A minibinder against the psi subunit of DNA polymerase III

The binder covered a surface of the Avibacterium DNA polymerase III psi subunit that ran from its N-terminal helices, along an extended loop, to a strand edge and the short helix beyond. The starting design had 94 residues. All structures and changes in binding described here came from computation, not measurement.

Target sequence: MKRHQLLLQEMGLSQWQLVRPESLQGVVNIPIDEQVRLVIISETENLPTPLLEDILRSLDLKQNEYLAIHFDFIPHLHVSHEVHYWLLSENSEKIHRTLPYCQKALSQWHSPDWKTFMASPQEKRKLWQQIQGINP

Starting binder: SNLSPAEILAQIIVIADNALKGFDPELKKEIFMKLFKKLGISETSGKSILKKLAENEGKPFTLKLPVKTGPNKVEAEEVIFDYEKTLDDFLKSQ

Modelled complex:
Amino acid sequence: MKRHQLLLQEMGLSQWQLVRPESLQGVVNIPIDEQVRLVIISETENLPTPLLEDILRSLDLKQNEYLAIHFDFIPHLHVSHEVHYWLLSENSEKIHRTLPYCQKALSQWHSPDWKTFMASPQEKRKLWQQIQGINP
Amino acid sequence: SNLSPAEILAQIIVIADNALKGFDPELKKEIFMKLFKKLGISETSGKSILKKLAENEGKPFTLKLPVKTGPNKVEAEEVIFDYEKTLDDFLKSQ
């Protein structure tokens, strides 16, 4: 009997989690759905839906093919397959801290925060250039 | 019960922290990291939680925990780590 298993039994915790691990699915451990092709990382979990839909249409992505998540929660993401990452922030320290957790990245696209991005045709063109791989 | 999954997780952590009161700090950390692994919690997330437990020394505190609330959405749920209430609720459930 492993030492940690004996200690868990002494604490009376074994009956709580061993038979119902699925009751905690999606809490702290965030699995990515297999359909997801794009992970959008921003400083808000609630991106503006109409503009997001336009961007997804331009990328030929369906509504169930992206995941929106805050920078702080990326370390909790469990990535099972290759995806594109789109990081929206002007905070270079936050970006630097987050990039090591961007597992299985096909691409890493960078834009300013969502408000600045929405108000700037130039930033939309820069995103498109990154998607097409025009940047050196 | 009326507890969300995030609240259930907090309850498990509080009960474990209370049961390990007075343990050698390195042994306590080892046990918690194995518990977190069984719960699917990353090493980074587990260490962050342990730091908050140590900083608060048994006093109630809150944490924002990530929760998948939809197929495309992860939200923060604020959860209270309250030792007295958690132990009272646990004893009532027996």

Each trial mutated the template, meaning the best design so far, and was compared with it.

The first trial, L27A, shortened a leucine in the binder's second helix that had no steady target contact. The prediction was essentially unchanged. Alanine made no contact either, so there was probably little to lose.

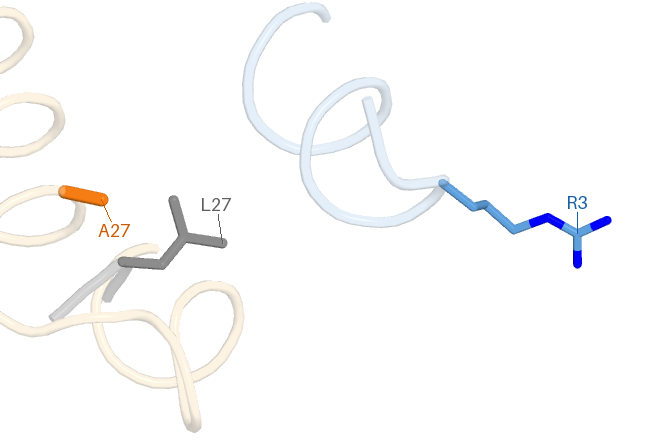
L27A near target Arg3, with the old side chain gray, the new one orange and target residues blue. Throughout, dashed lines are the polar contacts of just the one model drawn; only those that persist from model to model count as bonds in the text.

A6I enlarged a first-helix alanine that grazed target Val27. The variant came out level with the template. Isoleucine packed on Val27, and binder Thr44 and Val74 picked up target Pro75 and Leu67, but the extra contacts brought no evident benefit.

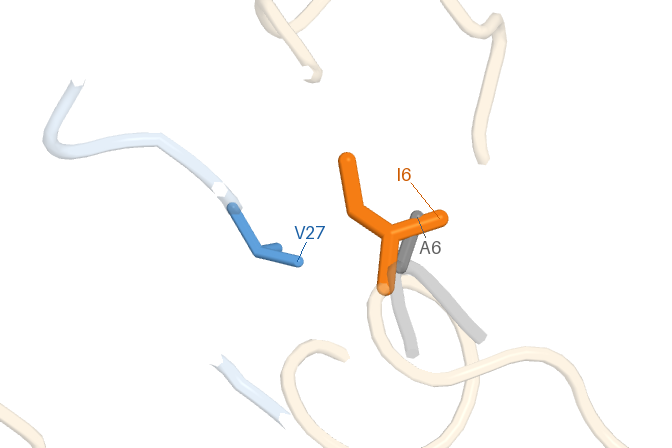
A6I beside target Val27.

F23H replaced a loop phenylalanine that only brushed target Leu7. Predicted binding stayed about the same. Histidine lightly touched target Arg3 and Leu7, suggesting a peripheral site that accepted either ring.

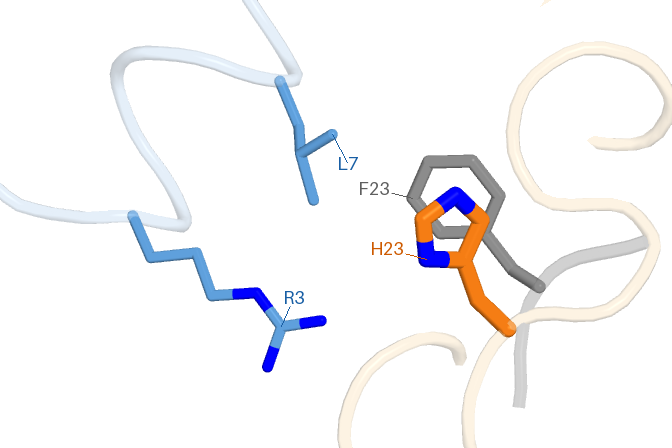
F23H with target Arg3 and Leu7.

The next trial combined I31F, S45M and N72D. In the binder, Ile31 had no steady target contact, third-helix Ser45 hydrogen-bonded to target His76, and the loop residue Asn72 bonded to the target backbone at Gln63, Tyr66 and Ala68. The variant came out far behind in the prediction, with no reliable pose. Methionine lacks serine's hydroxyl and aspartate cannot donate asparagine's side-chain hydrogen bonds, but no single mutation could be blamed.

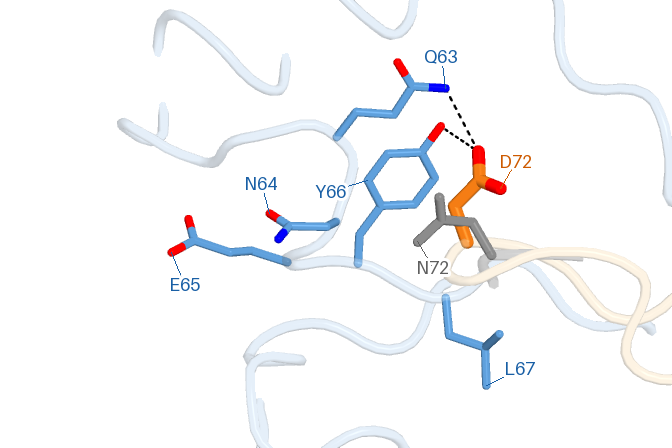
N72D beside target residues Gln63 to Leu67.

S48I changed a third-helix serine that made no lasting target contact. This design was expected to be a much stronger binder and became the template. Isoleucine packed on target Pro75 and His76, while binder Val74 gained contact with target Leu67. The branched hydrocarbon probably covered ring surfaces that the small, polar serine had left exposed.

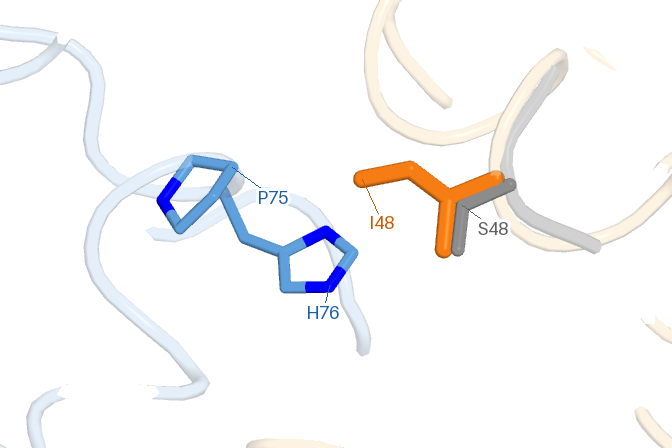
S48I with target Pro75 and His76, the old binder laid onto the new pose.

F23H and L27A were then tried with T44I. In this template, Phe23 rested on target Leu7, Leu27 grazed target His4, and third-helix Thr44 lay against target Pro75 and Tyr101. The trio came out neither ahead nor behind and was set aside. Histidine only brushed Leu7, alanine lost contact, and binder Phe90 gained target Gly12. Isoleucine kept threonine's partners, apparently adding little.

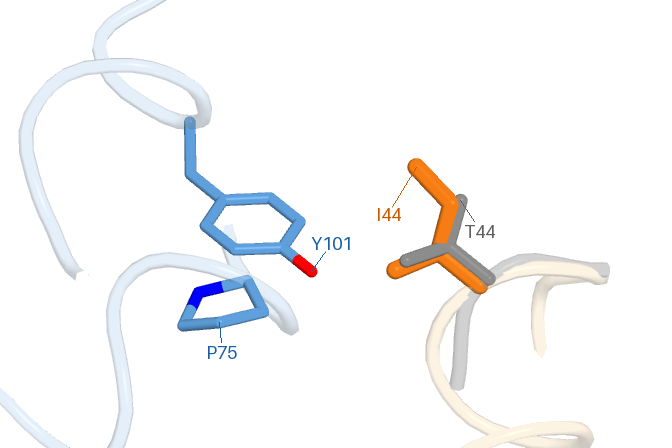
T44I with target Pro75 and Tyr101.

I15V trimmed a first-helix isoleucine packed against target Met11 and Trp16. Little changed in the prediction. Valine kept Met11 and traded Trp16 for target Leu13, so this hydrophobic patch seemed to accept either branched side chain.

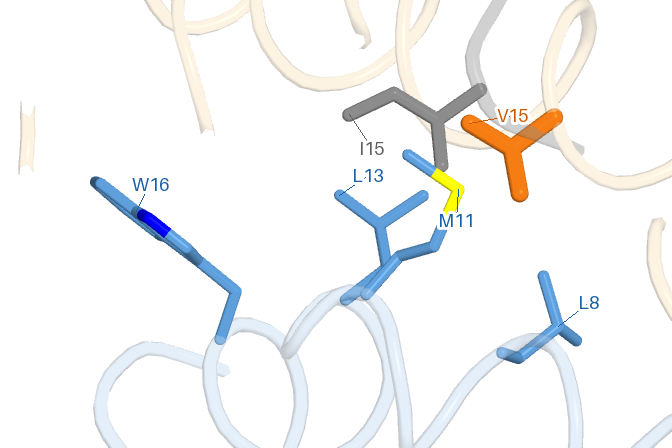
I15V among target Leu8, Met11, Leu13 and Trp16.

L27A was next tested alone on this template, removing the leucine that grazed target His4. The two designs were expected to bind about equally well. Alanine had no steady partner, and the lost touch was presumably too light to matter.

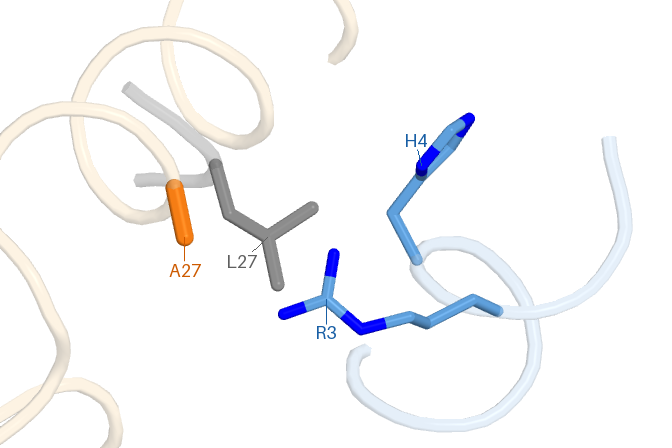
L27A near target Arg3 and His4.

Another trial joined A6V, I12F and K68Q. In the first helix, Ala6 brushed target Val27 and Ile12 packed on target Leu13 and Trp16; in the first strand, Lys68 formed a salt bridge with target Asp33 and a backbone bond with Gly26. A weaker binder was predicted. Valine still only brushed Val27, phenylalanine kept just Trp16, and binder Leu9 lost target Val28. Glutamine held the backbone bond and packed on target Gly26 and Ile30, but the salt bridge was gone. Either the lost charge or the bulky ring could have been responsible.

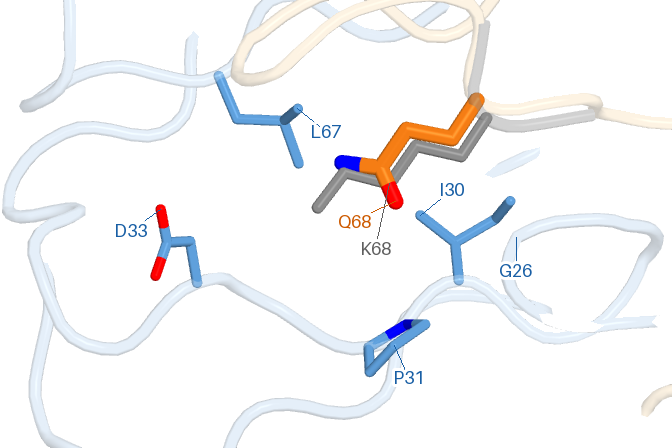
K68Q with target Gly26, Ile30, Pro31, Asp33 and Leu67.

N72W replaced the asparagine that lay on target Tyr66 and hydrogen-bonded to the backbone there and at Gln63. It came out behind in the prediction. Tryptophan packed on both residues and kept the main-chain bond to target Ala68, but lost the other two hydrogen bonds. A large ring was apparently a poor substitute for an amide beside exposed backbone.

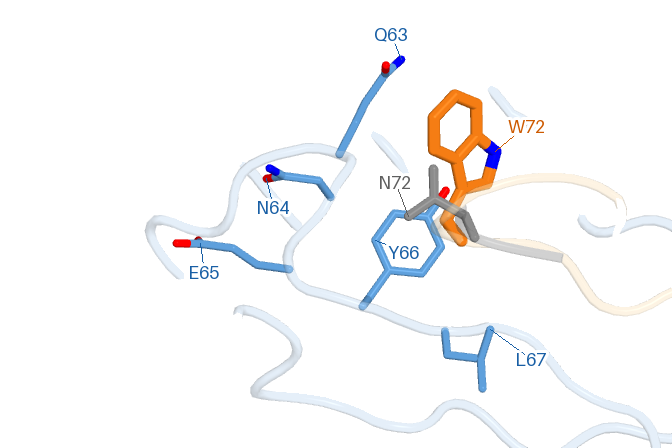
N72W beside target residues Gln63 to Leu67.

I13L altered a first-helix residue with no steady target contact. The prediction put it on a par with the template. Leucine likewise found no partner, and target Val28 exchanged binder Leu9 for Ile49, perhaps an even trade.

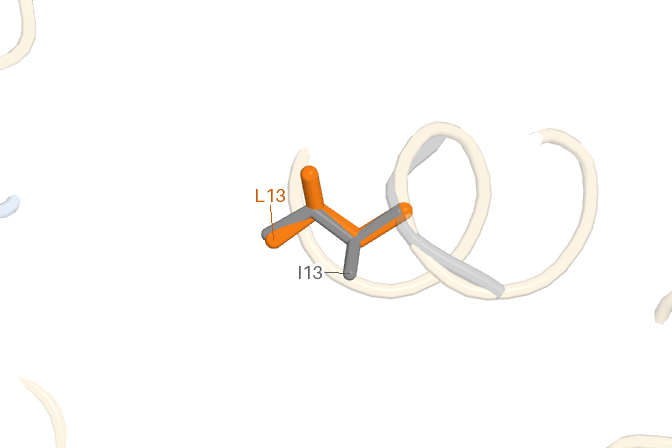
I13L, with no target residue close enough to be drawn.

V74I lengthened a second-strand valine that packed on target Ile30, Leu67 and Ile69 and made a backbone bond with Ala68. No real change in binding was expected. Isoleucine kept the hydrophobic partners without that bond, while binder Asn72 gave up its bond to target Gln63 and its packing on Tyr66 for contact with Asp33. The site seemed able to absorb the added carbon without profiting from it.

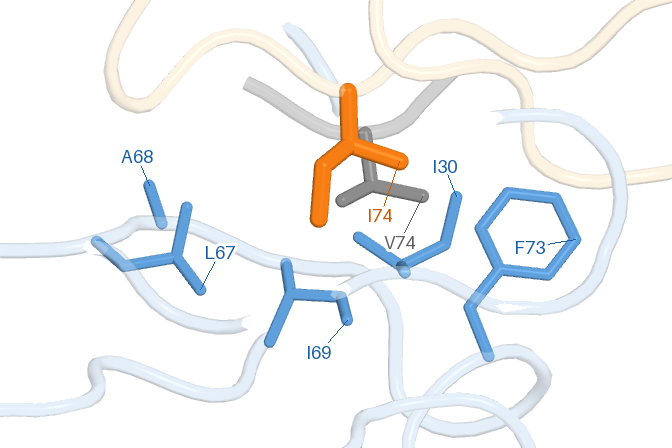
V74I with target Ile30, Leu67, Ala68, Ile69 and Phe73.

I12L was then combined with F23H and L27A. Ile12 had packed on target Leu13 and Trp16, Phe23 on Leu7, and Leu27 lightly on His4. The combination came out ahead in the prediction, and all three mutations entered the template. Leucine lay against target Gln15, Trp16 and Val19, binder Leu39 gained Trp16, and neither His23 nor Ala27 held a steady contact. Better packing around the tryptophan was a plausible reason, since F23H and L27A had been neutral earlier, but I12L was never tested alone.

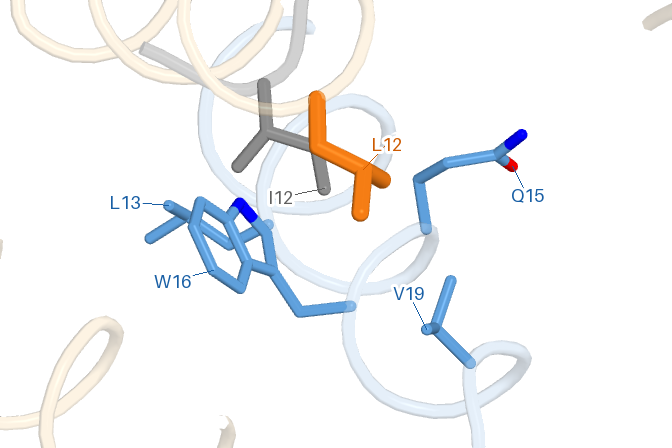
I12L with target Leu13, Gln15, Trp16 and Val19.

S45Y put a large ring in place of the serine that touched and hydrogen-bonded to target His76. The variant was expected to be a far weaker binder, and no dependable complex emerged. Tyrosine has a hydroxyl too, but holds it much farther out, and probably did not fit this close approach.

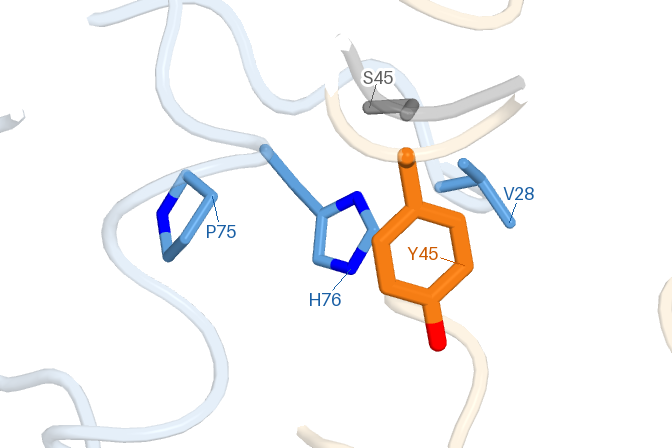
S45Y with target Val28, Pro75 and His76, the variant laid onto the earlier design's pose.

L9N exchanged a first-helix leucine that packed on target Leu24 and Val28. In the prediction it fell far behind, without a trustworthy pose. A polar amide between those hydrocarbon side chains would likely shed water without finding hydrogen-bond partners.

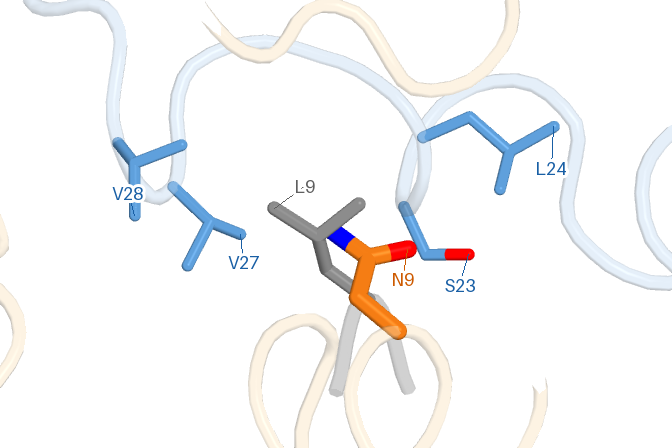
L9N with target Ser23, Leu24, Val27 and Val28.

A19I, P66F and A76G were tried together. First-helix Ala19 touched target Gln9, and second-strand Ala76 touched target Phe73. Pro66, in the first strand, made a backbone bond to target Val28 and nestled among Val28, Ile30, Phe73 and His76. A much weaker binder was expected, and its placement was uncertain. Crowding by phenylalanine or isoleucine, or a strand loosened by glycine, could each have contributed.

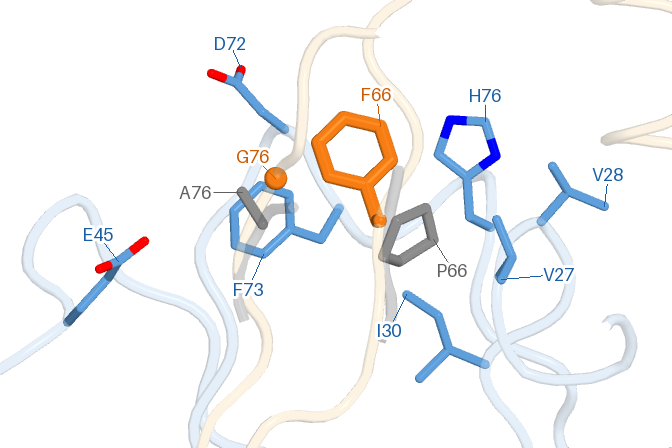
P66F and A76G with target Val27, Val28, Ile30, Glu45, Asp72, Phe73 and His76.

A6L, S45D and V74I altered the alanine grazing target Val27, the serine bonded to target His76, and the valine on target Ile30, Leu67 and Ile69. This variant came out far behind in the prediction and had no well-defined pose. S45D was the likeliest cause, though not isolated, because V74I and a larger residue at position 6 had been tolerated earlier, whereas every variant lacking Ser45 had fared badly.

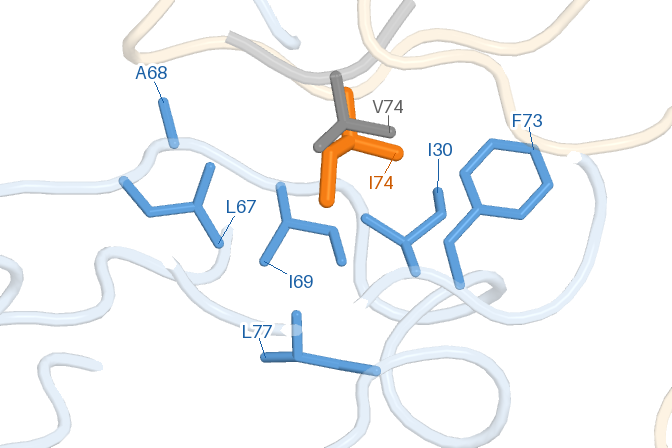
V74I with target Ile30, Leu67, Ala68, Ile69, Phe73 and Leu77.

The best design overall carried I12L, F23H, L27A and S48I. It had a confidently modelled interface and was expected to be a far stronger binder than the starting design.

Final binder: SNLSPAEILAQLIVIADNALKGHDPEAKKEIFMKLFKKLGISETSGKIILKKLAENEGKPFTLKLPVKTGPNKVEAEEVIFDYEKTLDDFLKSQ

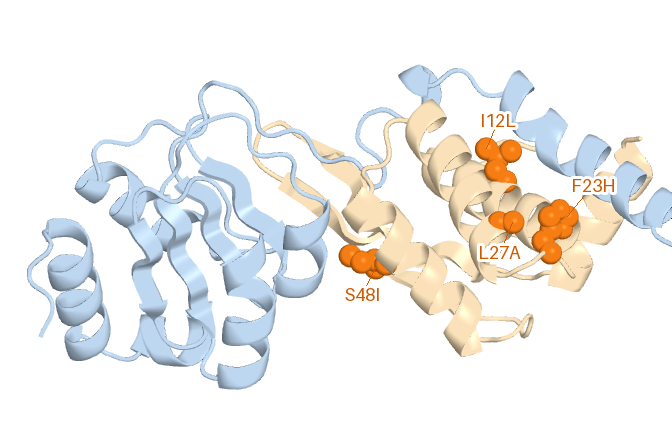
The final complex, with the target pale blue, the binder pale orange and the side chains that differ from the start as orange spheres.

The predictions favored aliphatic side chains on the target's nonpolar patches: binder Ile48 on target Pro75 and His76, Leu9 on Leu24 and Val28, and, less certainly, Leu12 beside Trp16. Valine or isoleucine served at binder position 74, against target Ile30, Leu67 and Ile69. They also favored small polar partners, with binder Ser45 at target His76 and Asn72 along the backbone of the target's strand edge. Keeping binder Pro66 and the Lys68 salt bridge to target Asp33 looked prudent, although both were changed only alongside other mutations. Binder positions 6, 13, 15, 23 and 27 tolerated the single substitutions tried. The changes to avoid, by these predictions, were a polar residue at binder position 9, a larger side chain at 45, and a bulky ring in place of the amide at 72.